Interviewer: The target is a fimbrial protein from Gammaproteobacteria: MILSCDISYIYENINDRLSINGNDFLSYEKGELANIDPHIILITIKDCSKSHGNVRLKIENTSIDSSTGYLKNTISDDRASSNIAFQLLYNEEERPINLNEKNEFTEELIDGEAEFYFLVNYVKKDNMPPSSGYISSNIHFSIMINDDIVNFNDND

The starting minibinder is: MSKVRAYLDDDEYKLKVEDDEGGRIEGGIFLDADGNVINVFVFYDDDDNVLKIYKIEIDLDDEDVEISEITEEEYEEILKQ

The predicted pose of the binder on its target:
């Protein structure tokens, strides 16, 4: 039997090289998200020949702000904003994702369709005063298709 | 036969993934700082050996898609980014 699926995505560019104004975050405490509409990342699987089952997605970033679990700022020179980062969030509930942890998501395949919905927003990294500057980050997702025959056994 | 095709449909890029070898498929999605998207599809056989690896580069500004078959060594270099 031929496995066939369409994969598509909606990706708002989270790397608007423009700048945040540090003054907007002066009263923010560590972990507070910006009061703006988050950027959307939607990954969609459609028209699969397999109509029912599960699809798994892992976040496999090597580019991590290891002290916080936020996305790493790829701007590394004096243009970089300090003490602000991007926070990856899952679903409409905006569940914070800690990139230092193992992050695996399962969505149900219904009528050959499944989707993974992520959000990205600015977050205060610590209680220190922030600077204005640039923030840019990379994200690496891994989607597993047709892995039903790979038994994820936890009897270790 | 394992295949990946890319096409533009109604201003949306779609990746059609097909496989008749019965192994699992792993699709990496790399979103970079400039808004570029790199997709890497790894096709496996029933014994979890790598059969084929496809790299898909999407340039949204030029509406251009490039698909190439790459080696495991080339894939490992991508993972280091």

Designer: Every structure and every effect on binding here comes from computation, not from an experiment.

Interviewer: The first variant is E18K, in the binder's second strand, where the glutamate rests against target S4. Does it reduce the predicted affinity?

Designer: Yes, sharply. The binder no longer has a reliable modelled placement, so there are no new contacts to explain the cost of reversing this charge.

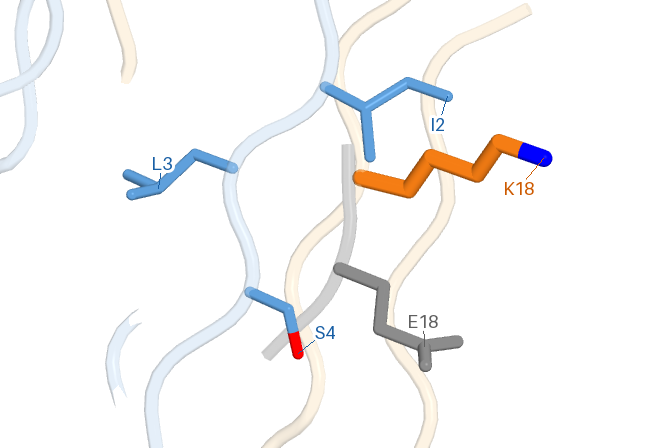
E18K beside target I2, L3 and S4, with the old side chain gray, the new one orange and target residues blue. Dashes in these pictures mark polar contacts in a single prediction; the discussion ignores those that don't recur across predictions.

Interviewer: Binder F30, in strand three, lies against target H140, and binder I58, in strand five, grazes target Y9. In which direction does F30R/I58V push binding?

Designer: Steeply downward in the prediction, again with no trustworthy pose. Losing an aromatic partner for the histidine may matter, but so may shrinking the isoleucine.

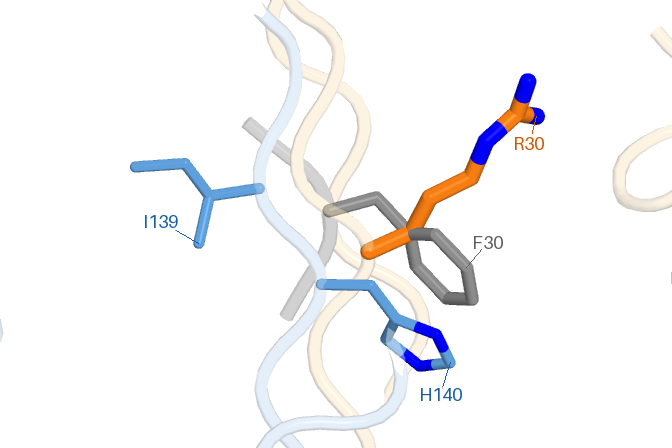
F30R, overlaid on the earlier design's pose, with target I139 and H140.

Interviewer: Binder V17, in strand two, pairs its backbone with target C5 and touches target I7. Binder I29, in strand three, pairs with target F141 and touches target I43. What's the outcome of V17I/I29E?

Designer: No meaningful shift in predicted binding, so the starting design stays. Binder I17 adds packing against target C5, while binder E29 gives up both old contacts and meets target Y11. A gain and a loss may be cancelling.

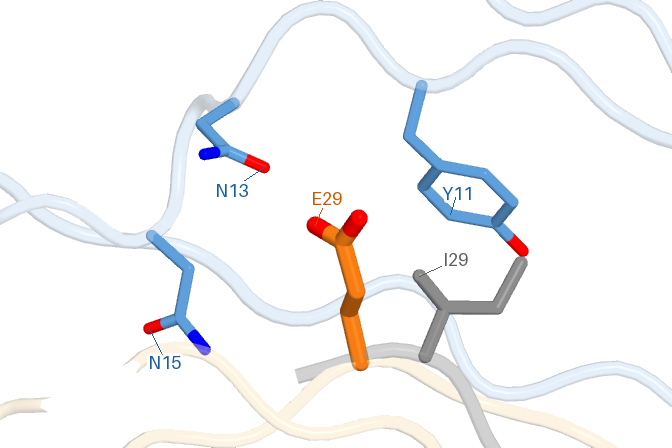
I29E with target Y11, N13 and N15, the old binder overlaid on the new pose.

Interviewer: V17I/L60V repeats the change beside target C5 and I7, and alters a loop residue with no lasting target contact. Does it reduce affinity?

Designer: No, it raises the predicted affinity, and this becomes the best design so far. Binder I17 keeps valine's contacts and also presses against target C5. Its extra carbon plausibly fills hydrophobic space, though neither change appears alone, so the credit belongs to the pair.

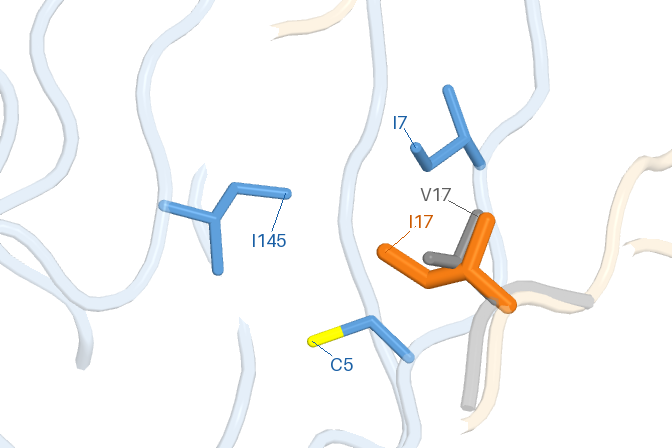
V17I with target C5, I7 and I145.

Interviewer: On that background, binder G27 in strand three offers only a backbone hydrogen bond to target I143. Which way does G27V push binding?

Designer: Upward, by the prediction, so it is carried forward with V17I/L60V. The valine keeps that bond and reaches target I7. Binder E12, Y13 and L15 gain packing against target I10, Y11 and Y9 respectively, though packing against target I43 and I139 is lost. Valine suits a strand far better than glycine, so it probably steadies this one while covering a hydrophobic patch.

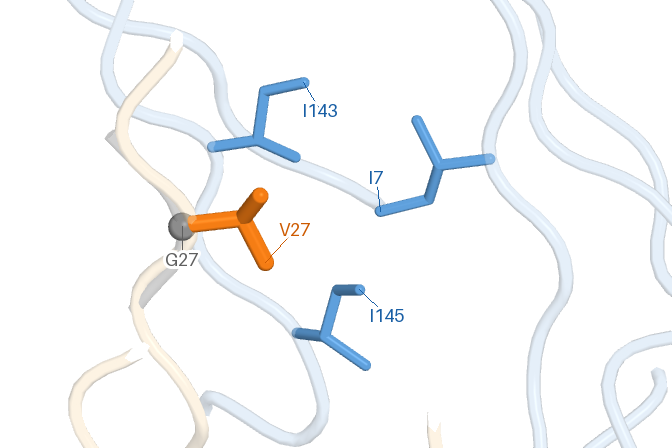
G27V with target I7, I143 and I145.

Interviewer: Next door, binder G28 only brushes target H140, F141 and S142. What's the binding outcome of G28T?

Designer: A large predicted reduction. Threonine hydrogen-bonds to target H140, but the binder shifts, and its Y13 loses both backbone pairing with target Y9 and contact with target Y11. The new bond apparently cannot pay for disturbing the neighboring strand.

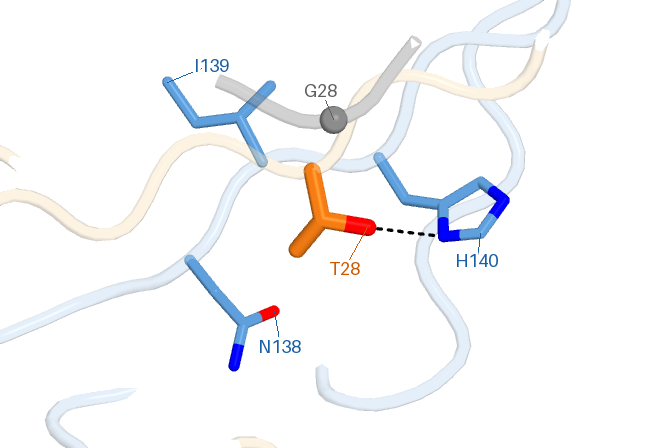
G28T with target N138, I139 and H140, the old binder overlaid on the new pose.

Interviewer: Binder I29 now leans on target Y9 and still pairs with target F141, while binder E63, in strand six, has no stable contact. Does I29D/E63K reduce affinity?

Designer: Yes, the computed drop is large. Aspartate hydrogen-bonds to target Y9, but the pose moves and the backbone bonds to target F141 and I139 disappear. That suggests strand three is peeling away, although this variant cannot separate the two changes.

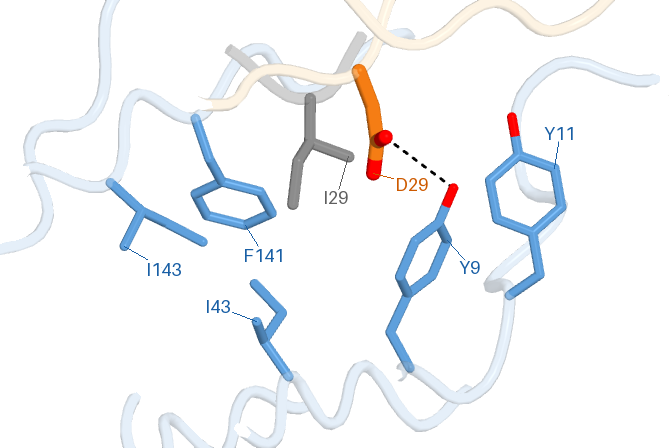
I29D with target Y9, Y11, I43, F141 and I143.

Interviewer: E18K returns on the best design so far, where the glutamate just skims target I2, L3 and S4. In which direction does it push binding?

Designer: Downward, as modelled. Lysine stays at the fringe of target L3 and S4, and binder I25 gains contact with target L3. These contacts don't explain the loss.

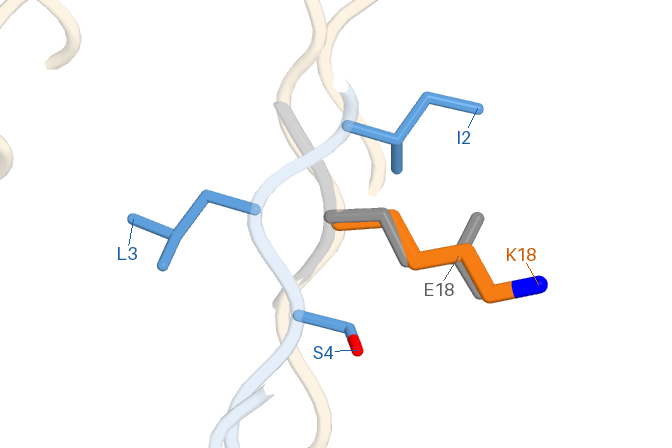
E18K with target I2, L3 and S4.

Interviewer: And the outcome of E18K/E26I? Besides that lightly engaged glutamate, it replaces binder E26 in strand three, which hydrogen-bonds to target S142 and rests on target M144.

Designer: No meaningful shift in predicted binding, and neither change is kept. Both new side chains make only glancing contact. Since E18K alone is unfavorable, E26I seems to offset it, perhaps through isoleucine's preference for strands.

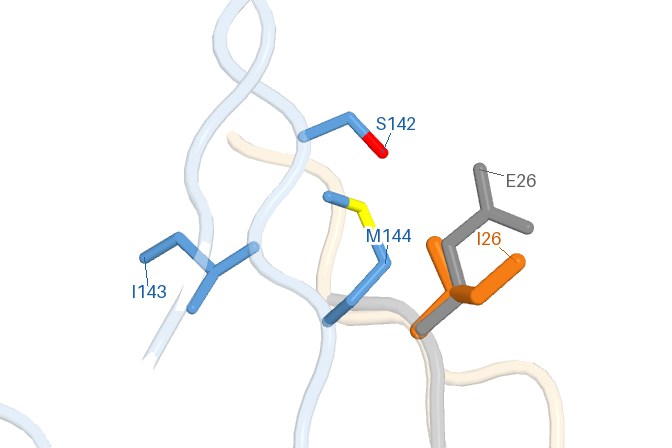
E26I with target S142, I143 and M144.

Interviewer: Binder V27 touches target I7 and pairs with target I143. Further along, binder L31 nestles among target Y9, Y11, I41 and F141, and pairs with target I139. Does V27H/L31V reduce affinity?

Designer: Yes, heavily in the prediction. Both backbone bonds go, the histidine hardly engages, and binder V31 meets target I14 instead. A bulky polar ring may fit poorly at one site, and valine may be too short at the other.

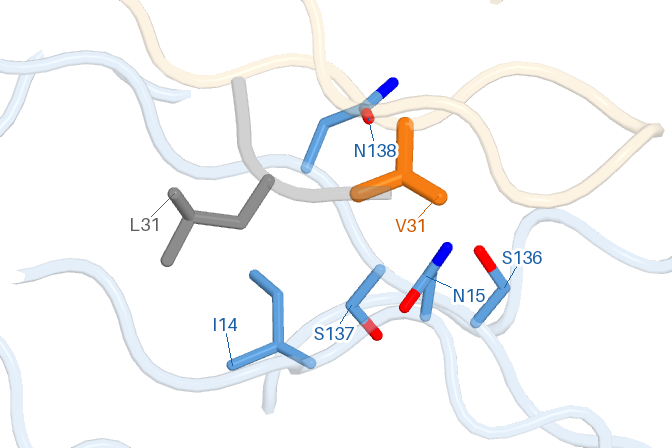
L31V with target I14, N15, S136, S137 and N138, the old binder overlaid on the new pose.

Interviewer: Binder Y13, in strand two, pairs with target Y9 and lies against target Y9 and Y11. Where does Y13G send binding?

Designer: Far downward in the prediction, with no dependable pose. Glycine removes the ring and loosens the backbone, which probably undermines packing and strand pairing together.

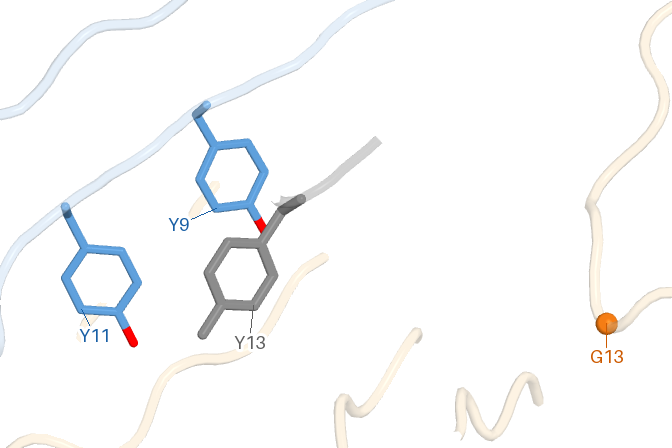
Y13G, overlaid on the earlier design's pose, with target Y9 and Y11.

Interviewer: Y13F/G22T changes that same tyrosine, plus a loop glycine that grazes target N146. What's the binding outcome?

Designer: A large computed reduction. Binder F13 retains only packing against target Y9, and binder T22 gains a backbone hydrogen bond to target N146. The pose shifts, bringing binder K14 near target K46, a like charge. Either the missing hydroxyl or a less flexible loop could be responsible.

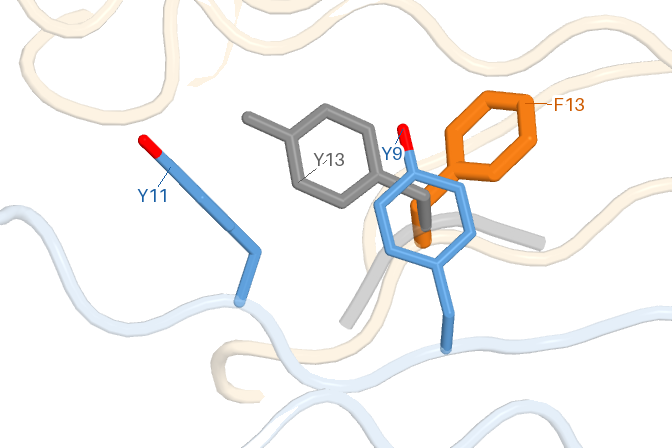
Y13F with target Y9 and Y11.

Interviewer: Binder V37, in strand four, also sits against target Y9 and Y11. Does V37I reduce affinity?

Designer: No, predicted affinity stays about as it is, and valine remains. Isoleucine touches the same tyrosines, so there seems to be room for the extra carbon but little reward.

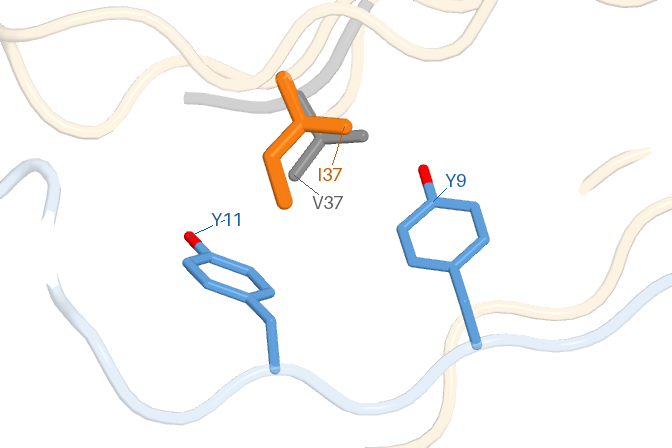
V37I with target Y9 and Y11.

Interviewer: Now I29D comes alone, replacing the isoleucine that touches target Y9 and pairs with target F141. Which way does binding move?

Designer: Strongly downward, as predicted without any help from E63K. Aspartate again hydrogen-bonds to target Y9 and loses the backbone pairing, while binder L15 and V27 lose their packing against target I7. A short, charged residue with little liking for strands probably fits badly here. Glutamate also lost the pairing but was tolerated alongside V17I on the starting design, so charge alone may not explain it.

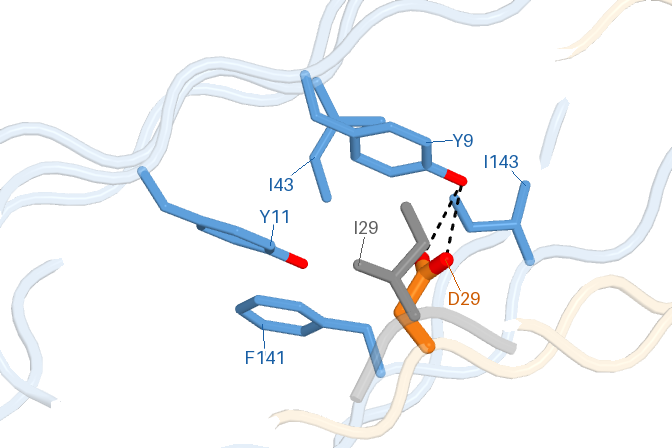
I29D with target Y9, Y11, I43, F141 and I143.

Interviewer: Binder I58, in strand five, only just reaches target Y9. What's the outcome of I58Y?

Designer: A large reduction in expected binding. Tyrosine engages the target no further, and binder Y13 loses its pairing with target Y9 and its contact with target Y11. The bigger ring may crowd the binder's own side chains and displace strand two.

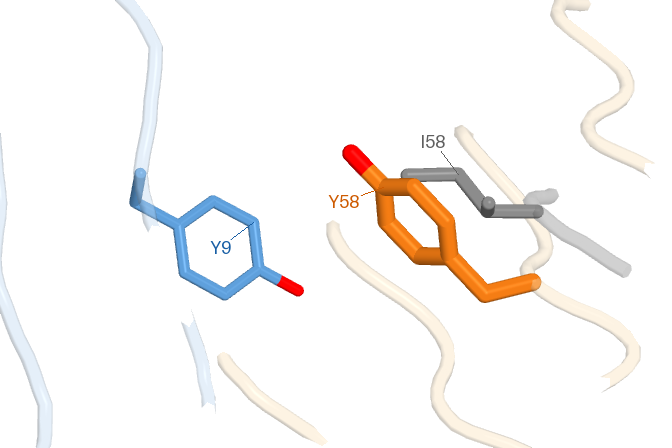
I58Y with target Y9, the old binder overlaid on the new pose.

Interviewer: Binder I17 holds target C5 through both backbone and side chain. Does I17Y reduce affinity?

Designer: Yes, the modelled loss is severe. Tyrosine merely skirts target L3, S4, C5 and I145, the pose shifts, and pairing with target C5 and Y9 is lost. The space that accepts valine or isoleucine is probably too tight for this ring.

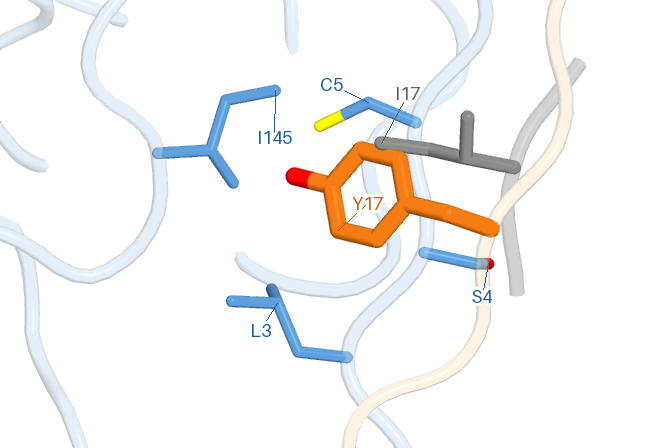
I17Y with target L3, S4, C5 and I145.

Interviewer: Y13L/G28Y replaces the tyrosine lying on target Y9 and Y11, and the glycine near target H140, F141 and S142. In which direction does it push binding?

Designer: Downward in the prediction, with a different pose. Binder Y28 packs against and hydrogen-bonds to target H140, while binder L13 pairs with target I7 instead of Y9. That suggests the strands have slipped out of their earlier alignment, which either change could cause.

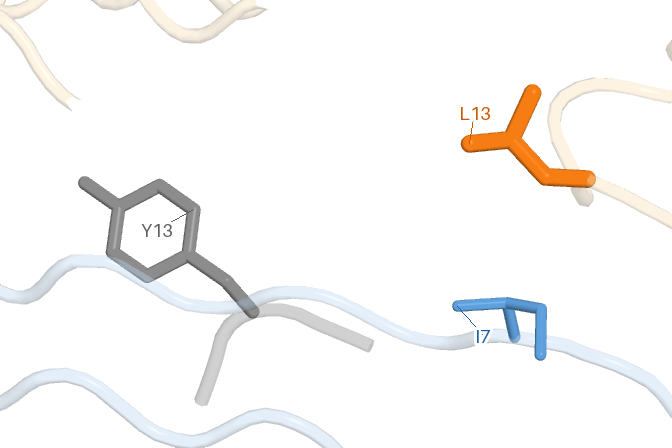
Y13L with target I7, the old binder overlaid on the new pose.

Interviewer: Binder L15, in strand two, pairs with target I7 and contacts target I7 and Y9. What does L15M do to binding?

Designer: No meaningful shift is predicted, so leucine stays. Methionine reproduces those contacts, presumably because it is flexible, hydrophobic and similar in size.

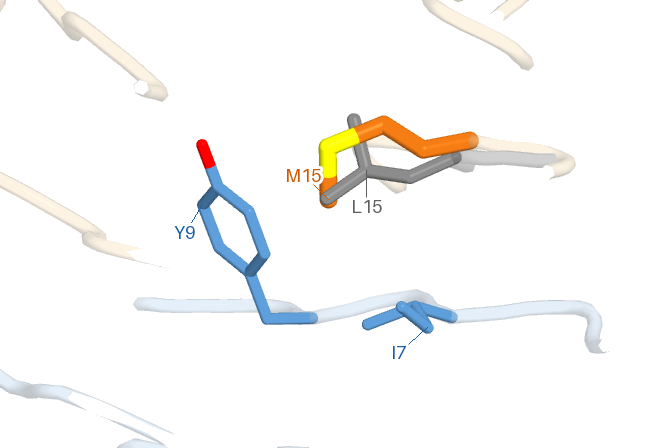
L15M with target I7 and Y9.

Interviewer: Binder G35, in strand four, lightly brushes target Y11 and N13. Does G35T reduce affinity?

Designer: No, computed affinity is essentially unchanged, and the change is not kept. Threonine makes no persistent target contact. Contacts appear elsewhere with target N138 and N146 as others fade at target I10 and Y11, perhaps balancing out.

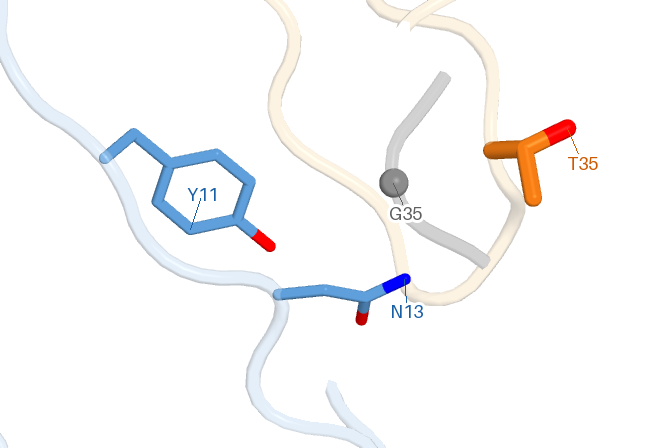
G35T with target Y11 and N13.

Interviewer: Which design is best overall?

Designer: The one carrying V17I/G27V/L60V. It is predicted to bind far better than the start, with a confidently modelled interface. Its sequence is: MSKVRAYLDDDEYKLKIEDDEGGRIEVGIFLDADGNVINVFVFYDDDDNVLKIYKIEIDVDDEDVEISEITEEEYEEILKQ

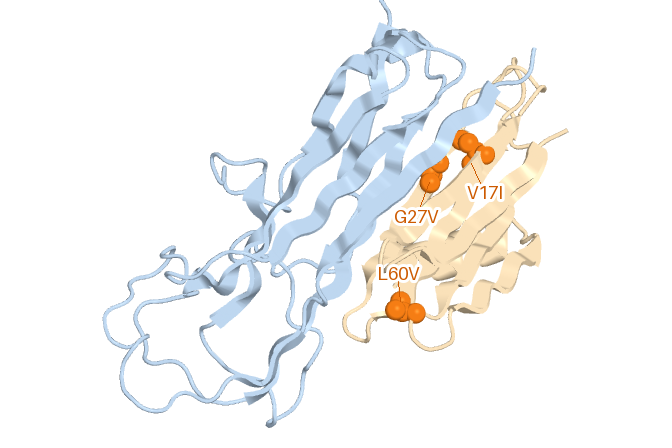
The whole final complex, target pale blue and binder pale orange, with side chains that differ from the start as orange spheres.

Interviewer: So what does this target want from a binder?

Designer: The predictions favor two binder strands that pair backbone to backbone with the target. Binder positions 13, 15, 17 and 19 pair with target Y9, I7, C5 and L3, and binder positions 25, 27, 29 and 31 with target I145, I143, F141 and I139.

Along those binder strands, they favor well-fitted, mostly hydrophobic side chains: tyrosine at 13, leucine or methionine at 15, isoleucine at 17 and 29, valine at 27 and leucine at 31. Valine or isoleucine at binder 37 helps cover target Y9 and Y11. Valine at 27 is the only gain shown by a single change to the best design so far. The final model also keeps binder F30 against target H140 and a salt bridge from binder K16 to target D6.

Interviewer: And what should a binder avoid?

Designer: The predictions disfavor glycine at binder position 13, tyrosine at 17 or 58, threonine at 28, aspartate at 29 and lysine alone at 18. Above all, they favor keeping the strands paired, since new hydrogen bonds repeatedly fail to make up for lost backbone pairing.